User: The target is the Co2+/Mg2+ efflux protein ApaG from a Marinimicrobia bacterium: MKNNVIITVKSKYLADKSLPQKSYFLFSYKVNILNKRADSVRLISRYWNIIDGDGNNEDIYGPGVVGQQPWIKKNERFEYTSYCPLKTPIGKMGGAFQMTKDEIEFFDVPILHFELAANQELN

The starting binder is a nanobody, numbered sequentially along its chain: EVQLVESGGGLVQPGGSLRLSCTASGMISDLYQMGWYRQAPGNQRELAATILIDGDTEYADSVKGRFTISRDKNTVYLQMNSLKPEDTAVYYCHLMILIRYGGDNNYWGQGTQVTVSS

Expert: Every structure and binding effect described here is a computational prediction, not a measurement.

User: The first step changes binder leucine 31, which rests against target Lys17, Leu26 and Tyr83, to phenylalanine. Is that likely to strengthen binding?

Expert: No, it probably weakens it. The ring touches the same residues, but binder Asp54 loses its salt bridge to target Lys12, perhaps because the added bulk nudges the neighbouring loop.

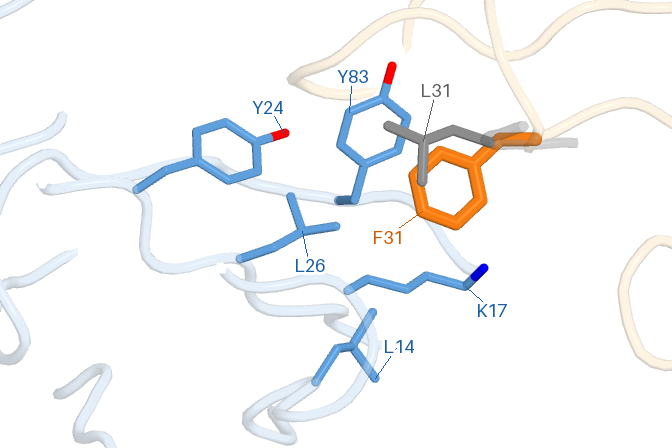
Leucine 31 to phenylalanine, with the old side chain gray, the new one orange, and target residues including Lys17, Leu26 and Tyr83 blue. Here and below, any dashes link polar atoms that lie close in one sampled model; the text follows the consensus of the predictions, so the two can differ.

User: Binder aspartate 104 touches target Val66 and hydrogen-bonds to the backbone of Gly67. Is binding preserved, improved or reduced on changing it to isoleucine?

Expert: Greatly reduced, in the prediction, and no reliable bound arrangement emerges. Isoleucine's side chain cannot make that hydrogen bond, which may be the cause.

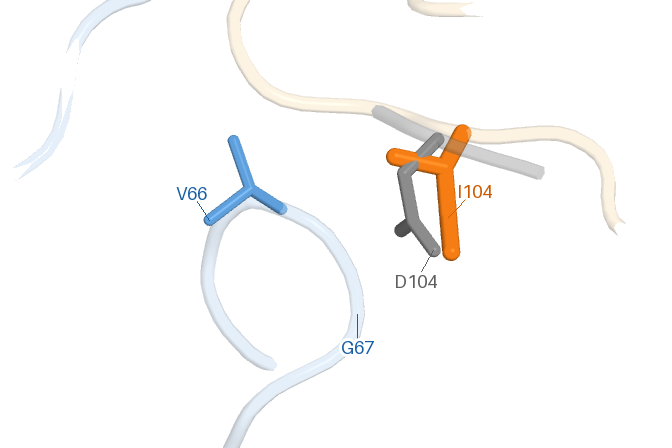
Aspartate 104 to isoleucine, beside target Val66 and Gly67.

User: Next come binder aspartate 54 to leucine, glutamate 58 to asparagine and asparagine 106 to glycine. Asp54 pairs with target Lys12, Glu58 lies near target Glu79, and Asn106 grazes target Val66 and Gly67. Is this binder stickier?

Expert: No, it is predicted to be far less sticky, with no dependable placement. Losing the salt bridge could matter, but the three changes cannot be separated here.

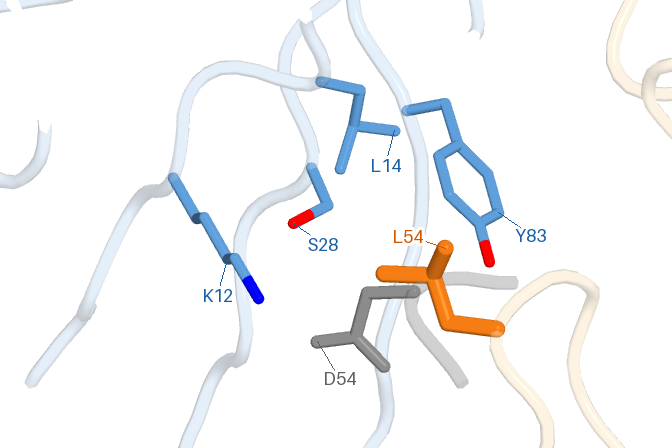
Aspartate 54 to leucine, near target Lys12, Leu14, Ser28 and Tyr83.

User: What's the likely effect of changing only binder aspartate 54, the partner of target Lys12, to glutamate?

Expert: Likely a large loss in binding, leaving the docking uncertain. The charge is unchanged, so aspartate's shorter reach seems to matter.

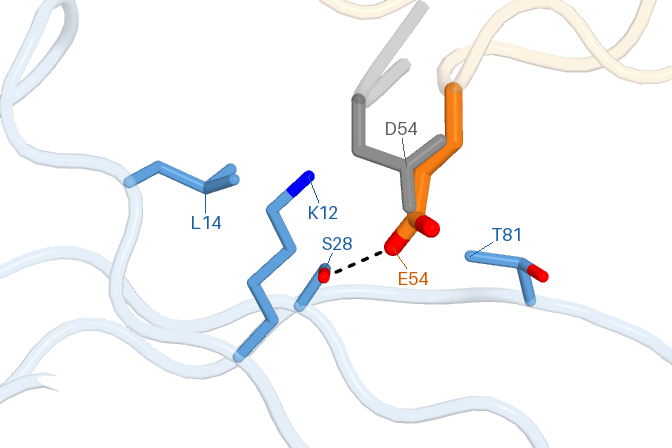
Aspartate 54 to glutamate, near target Lys12, Leu14, Ser28 and Thr81.

User: Is binder leucine 31 to isoleucine, at the contact with target Lys17, Leu26 and Tyr83, worth pursuing?

Expert: No, it is expected to bind far worse, and no convincing complex forms. Branching next to the backbone may fit this CDR1 position poorly.

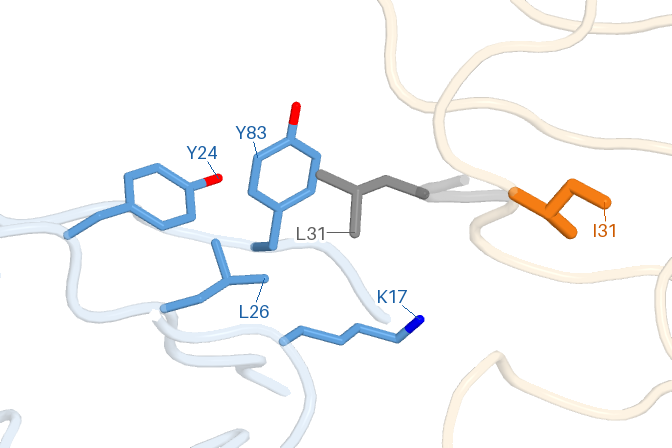
Leucine 31 to isoleucine, laid onto the earlier pose beside target Lys17, Tyr24, Leu26 and Tyr83.

User: Binder glutamate 58 sits near the like charge of target Glu79. Does changing it alone to asparagine help or hurt?

Expert: It hurts predicted binding. Asn58 makes no lasting contact, and binder Arg100 loses its salt bridge to the target's own Glu58, which may outweigh any relief from repulsion. The starting design remains the running best.

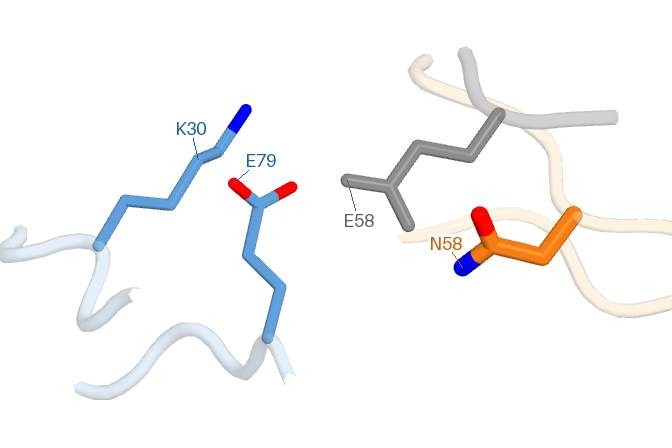
Glutamate 58 to asparagine, near target Lys30 and Glu79.

User: Binder glycine 103, in CDR3, only brushes target Arg46, Val66 and Ser82. Is changing it to glutamine likely to strengthen binding?

Expert: Yes, likely by a lot, and this becomes the running best. Gln103 lies against target Ile60, and the binder shifts. Its Gln33 now touches and hydrogen-bonds to target Tyr83, while its Leu31 trades Tyr83 for Tyr24. The gain may come from both the new side chain and the repositioning.

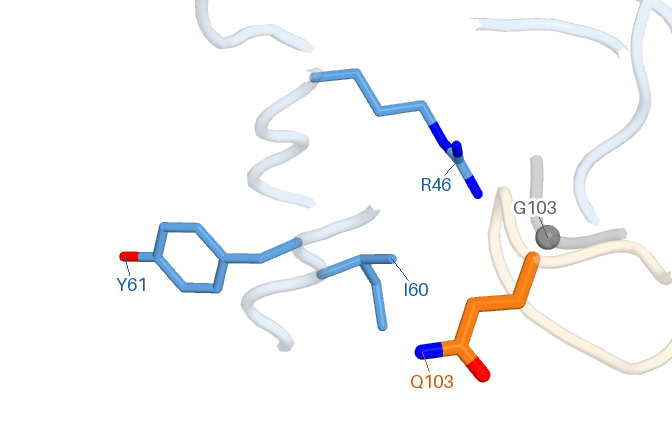
Glycine 103 to glutamine, with the old binder laid onto the new pose, near target Arg46, Ile60 and Tyr61.

User: Binder leucine 98 leans on target Tyr83. Is binding preserved, improved or reduced on changing it to tryptophan?

Expert: Reduced, by prediction. Trp98 keeps Tyr83 and adds target Ser82, and binder Asp104 gains a salt bridge to target Arg46. However, binder Leu31, Met96 and Asp104 lose contacts with target Tyr24, Tyr83 and Ser82, respectively, suggesting that the large ring displaces its neighbours.

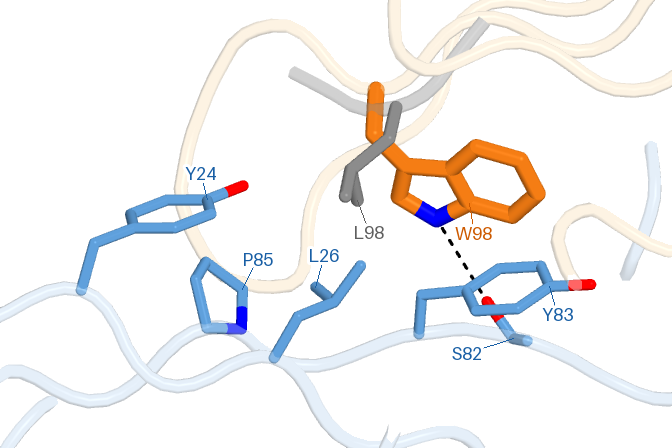
Leucine 98 to tryptophan, near target Ser82, Tyr83 and Pro85.

User: Does changing that same leucine 98, on target Tyr83, to serine make the binder stickier?

Expert: No, it is modelled as about equally sticky, so leucine stays. Serine still reaches Tyr83, and binder Met96 picks up target Ser82. A large hydrophobic side chain seems unnecessary here.

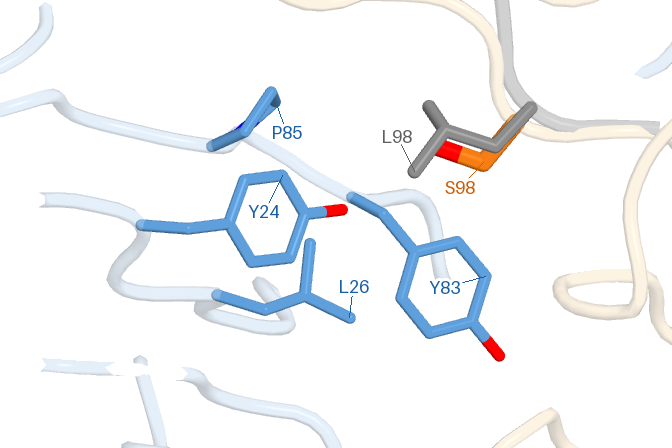
Leucine 98 to serine, near target Tyr24, Leu26, Tyr83 and Pro85.

User: Binder glycine 102 hydrogen-bonds through its backbone to target Arg46. What's the likely effect of changing it to alanine?

Expert: Likely a gain in binding, so Ala102 joins Gln103 in the running best. It keeps that bond, nestles against target Tyr29 and Trp48, and adds a backbone-to-backbone hydrogen bond with target Tyr83. Its methyl group probably fills a small aromatic hollow and steadies the loop.

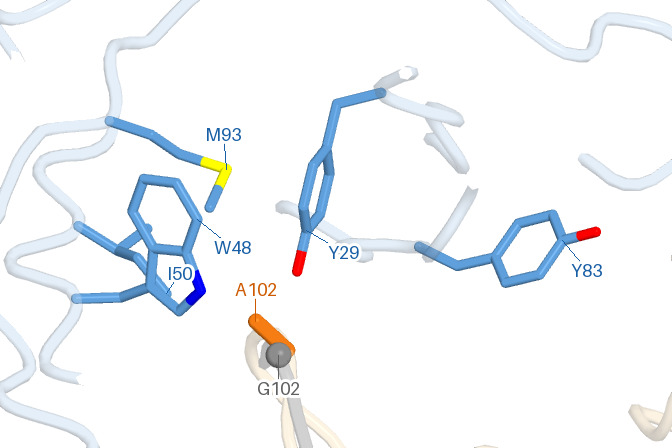
Glycine 102 to alanine, near target Tyr29, Trp48 and Tyr83.

User: Binder isoleucine 99 has no consistent target contact. Is changing it to threonine worth pursuing?

Expert: Not for binding, which is predicted to be essentially unchanged. Threonine makes no consistent contact either, probably explaining the indifference, and isoleucine stays.

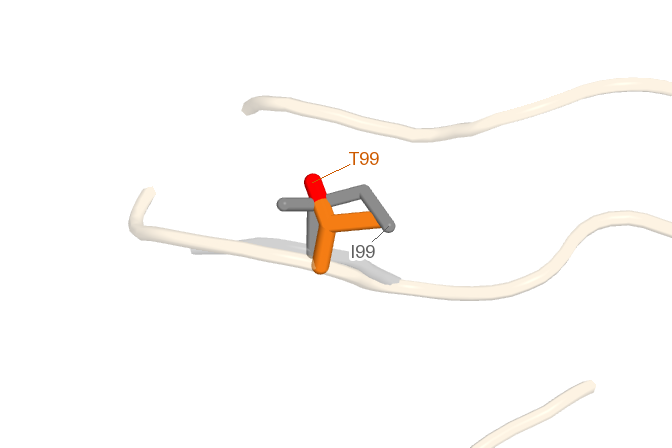
Isoleucine 99 to threonine, with no target residue close enough to draw.

User: This step changes binder glutamine 33 to alanine, aspartate 56 to tyrosine and histidine 94 to arginine. Gln33 hydrogen-bonds to target Tyr83, Asp56 pairs with target Lys12, and His94 hydrogen-bonds to the backbone of target Val66. Does it help or hurt?

Expert: It hurts badly in the prediction, leaving no trustworthy complex. Replacing three polar partners at once plausibly explains this, though no single change can be blamed.

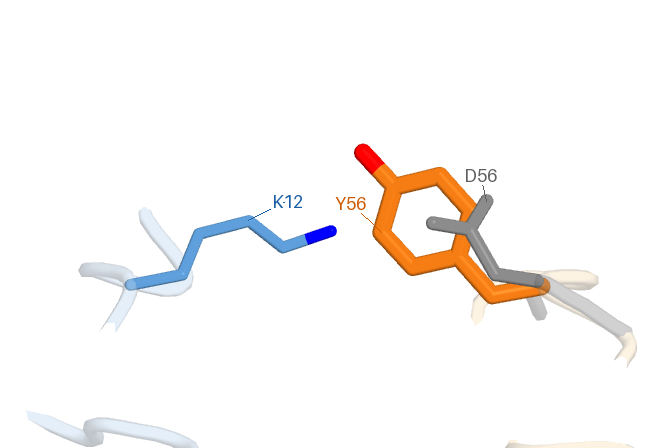
Aspartate 56 to tyrosine, laid onto the earlier pose beside target Lys12.

User: Binder leucine 31 now touches target Tyr24. Is changing it to tryptophan likely to strengthen binding?

Expert: No, it is probably neutral, and leucine stays. Trp31 spans target Lys17, Tyr24 and Leu26, and binder Tyr101 gains target Cys84, but binder Ala102 loses its backbone bond with target Tyr83. These effects may cancel.

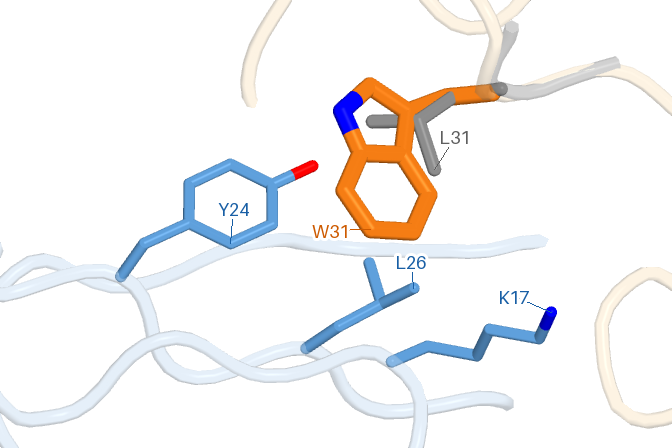
Leucine 31 to tryptophan, beside target Lys17, Tyr24 and Leu26.

User: Next are binder isoleucine 28 to aspartate, arginine 100 to glycine and tyrosine 101 to lysine. Ile28 has no stable contact, Arg100 skims target Pro85, and Tyr101 lies on target Ile50, Glu58 and Ile60. Is binding preserved, improved or reduced?

Expert: Improved, as computed, and all three enter the running best. Lys101 forms a salt bridge with target Glu58 and runs along Ile50, Cys84 and Pro85. Binder Asp28 and Gly100 make little or no contact, while binder Leu98 and Trp108 let go of target Pro85 and Gly67, respectively. Lysine's hydrocarbon stem and charged tip seem suited to this patch, but its contribution is not isolated.

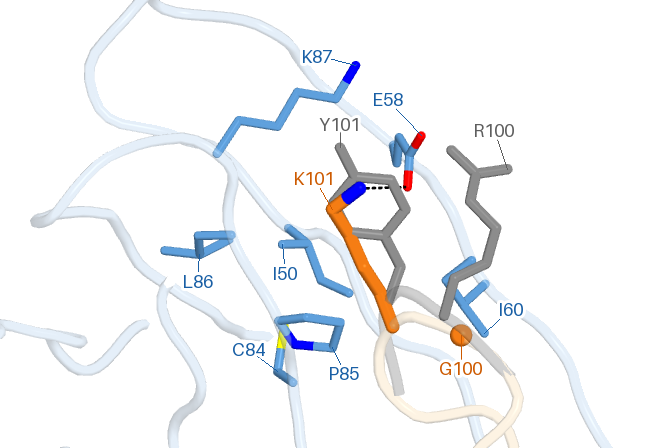
Tyrosine 101 to lysine and arginine 100 to glycine, near target Ile50, Glu58, Cys84 and Pro85.

User: Does changing binder lysine 101, paired with target Glu58 in that patch, to arginine make it stickier?

Expert: No, it is predicted to be about equally sticky, so lysine stays. Arginine retains the salt bridge and most of the packing, adding a hydrogen bond to the backbone of target Pro85. Either long, positive side chain appears to serve.

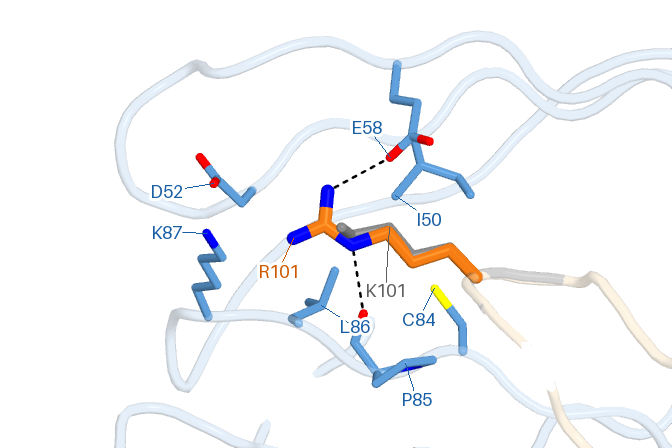
Lysine 101 to arginine, near target Ile50, Glu58, Cys84 and Pro85.

User: Binder alanine 102 sits against target Tyr29 and Trp48, with backbone bonds to Arg46 and Tyr83. What's the likely effect of changing it to phenylalanine?

Expert: Likely a loss in binding, so alanine stays. Phe102 holds no steady contact, and binder Lys101 comes away from target Ile50, Cys84 and Pro85, although binder Leu98 gains target Leu26. The ring is probably too large for the hollow.

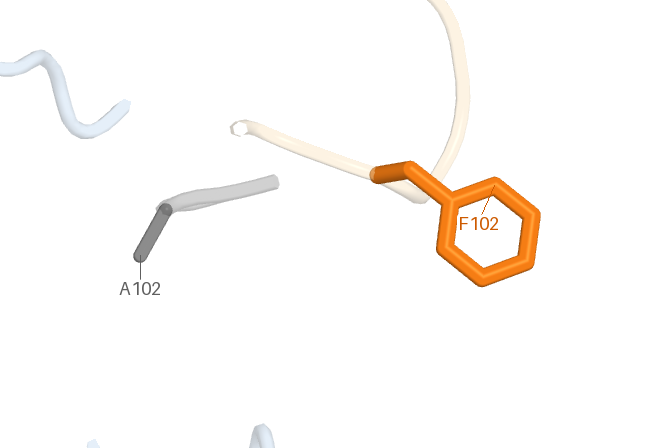
Alanine 102 to phenylalanine, with the old binder laid onto the new pose and no target residue close enough to draw.

User: Which design is best overall?

Expert: The one carrying Asp28, Gly100, Lys101, Ala102 and Gln103, which has a confidently modelled interface and is predicted to bind far better than the start: EVQLVESGGGLVQPGGSLRLSCTASGMDSDLYQMGWYRQAPGNQRELAATILIDGDTEYADSVKGRFTISRDKNTVYLQMNSLKPEDTAVYYCHLMILIGKAQDNNYWGQGTQVTVSS

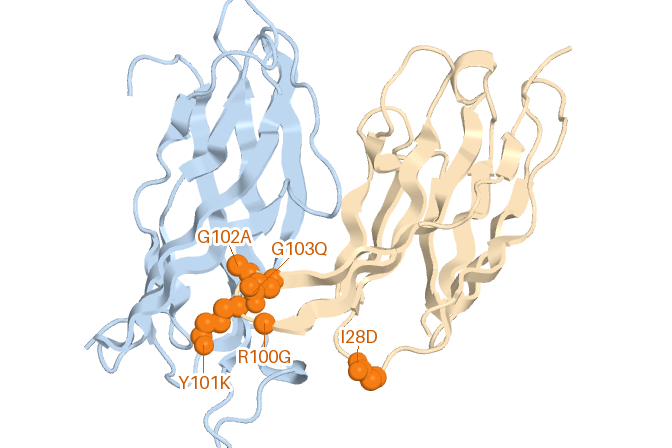
The final complex, with the target pale blue, the binder pale orange and side chains that differ from the start as orange spheres.

User: What does this target want from a binder?

Expert: The predictions favor a CDR3 with a long, positive side chain at 101 for target Glu58, a small alanine at 102 against target Tyr29 and Trp48, and glutamine at 103 on target Ile60. In the favored design, binder Gln33, Ile53, Met96 and Leu98 surround target Tyr83, binder Asp54 and Asp56 pair with target Lys12, and binder Glu58 pairs with target Lys30.

They argue against large rings at binder positions 98 and 102 and, at least in the starting design, against lengthening Asp54, putting asparagine at 58 or putting isoleucine at 104. No replacement tried at 31 improves on leucine, even where it touches more of the target.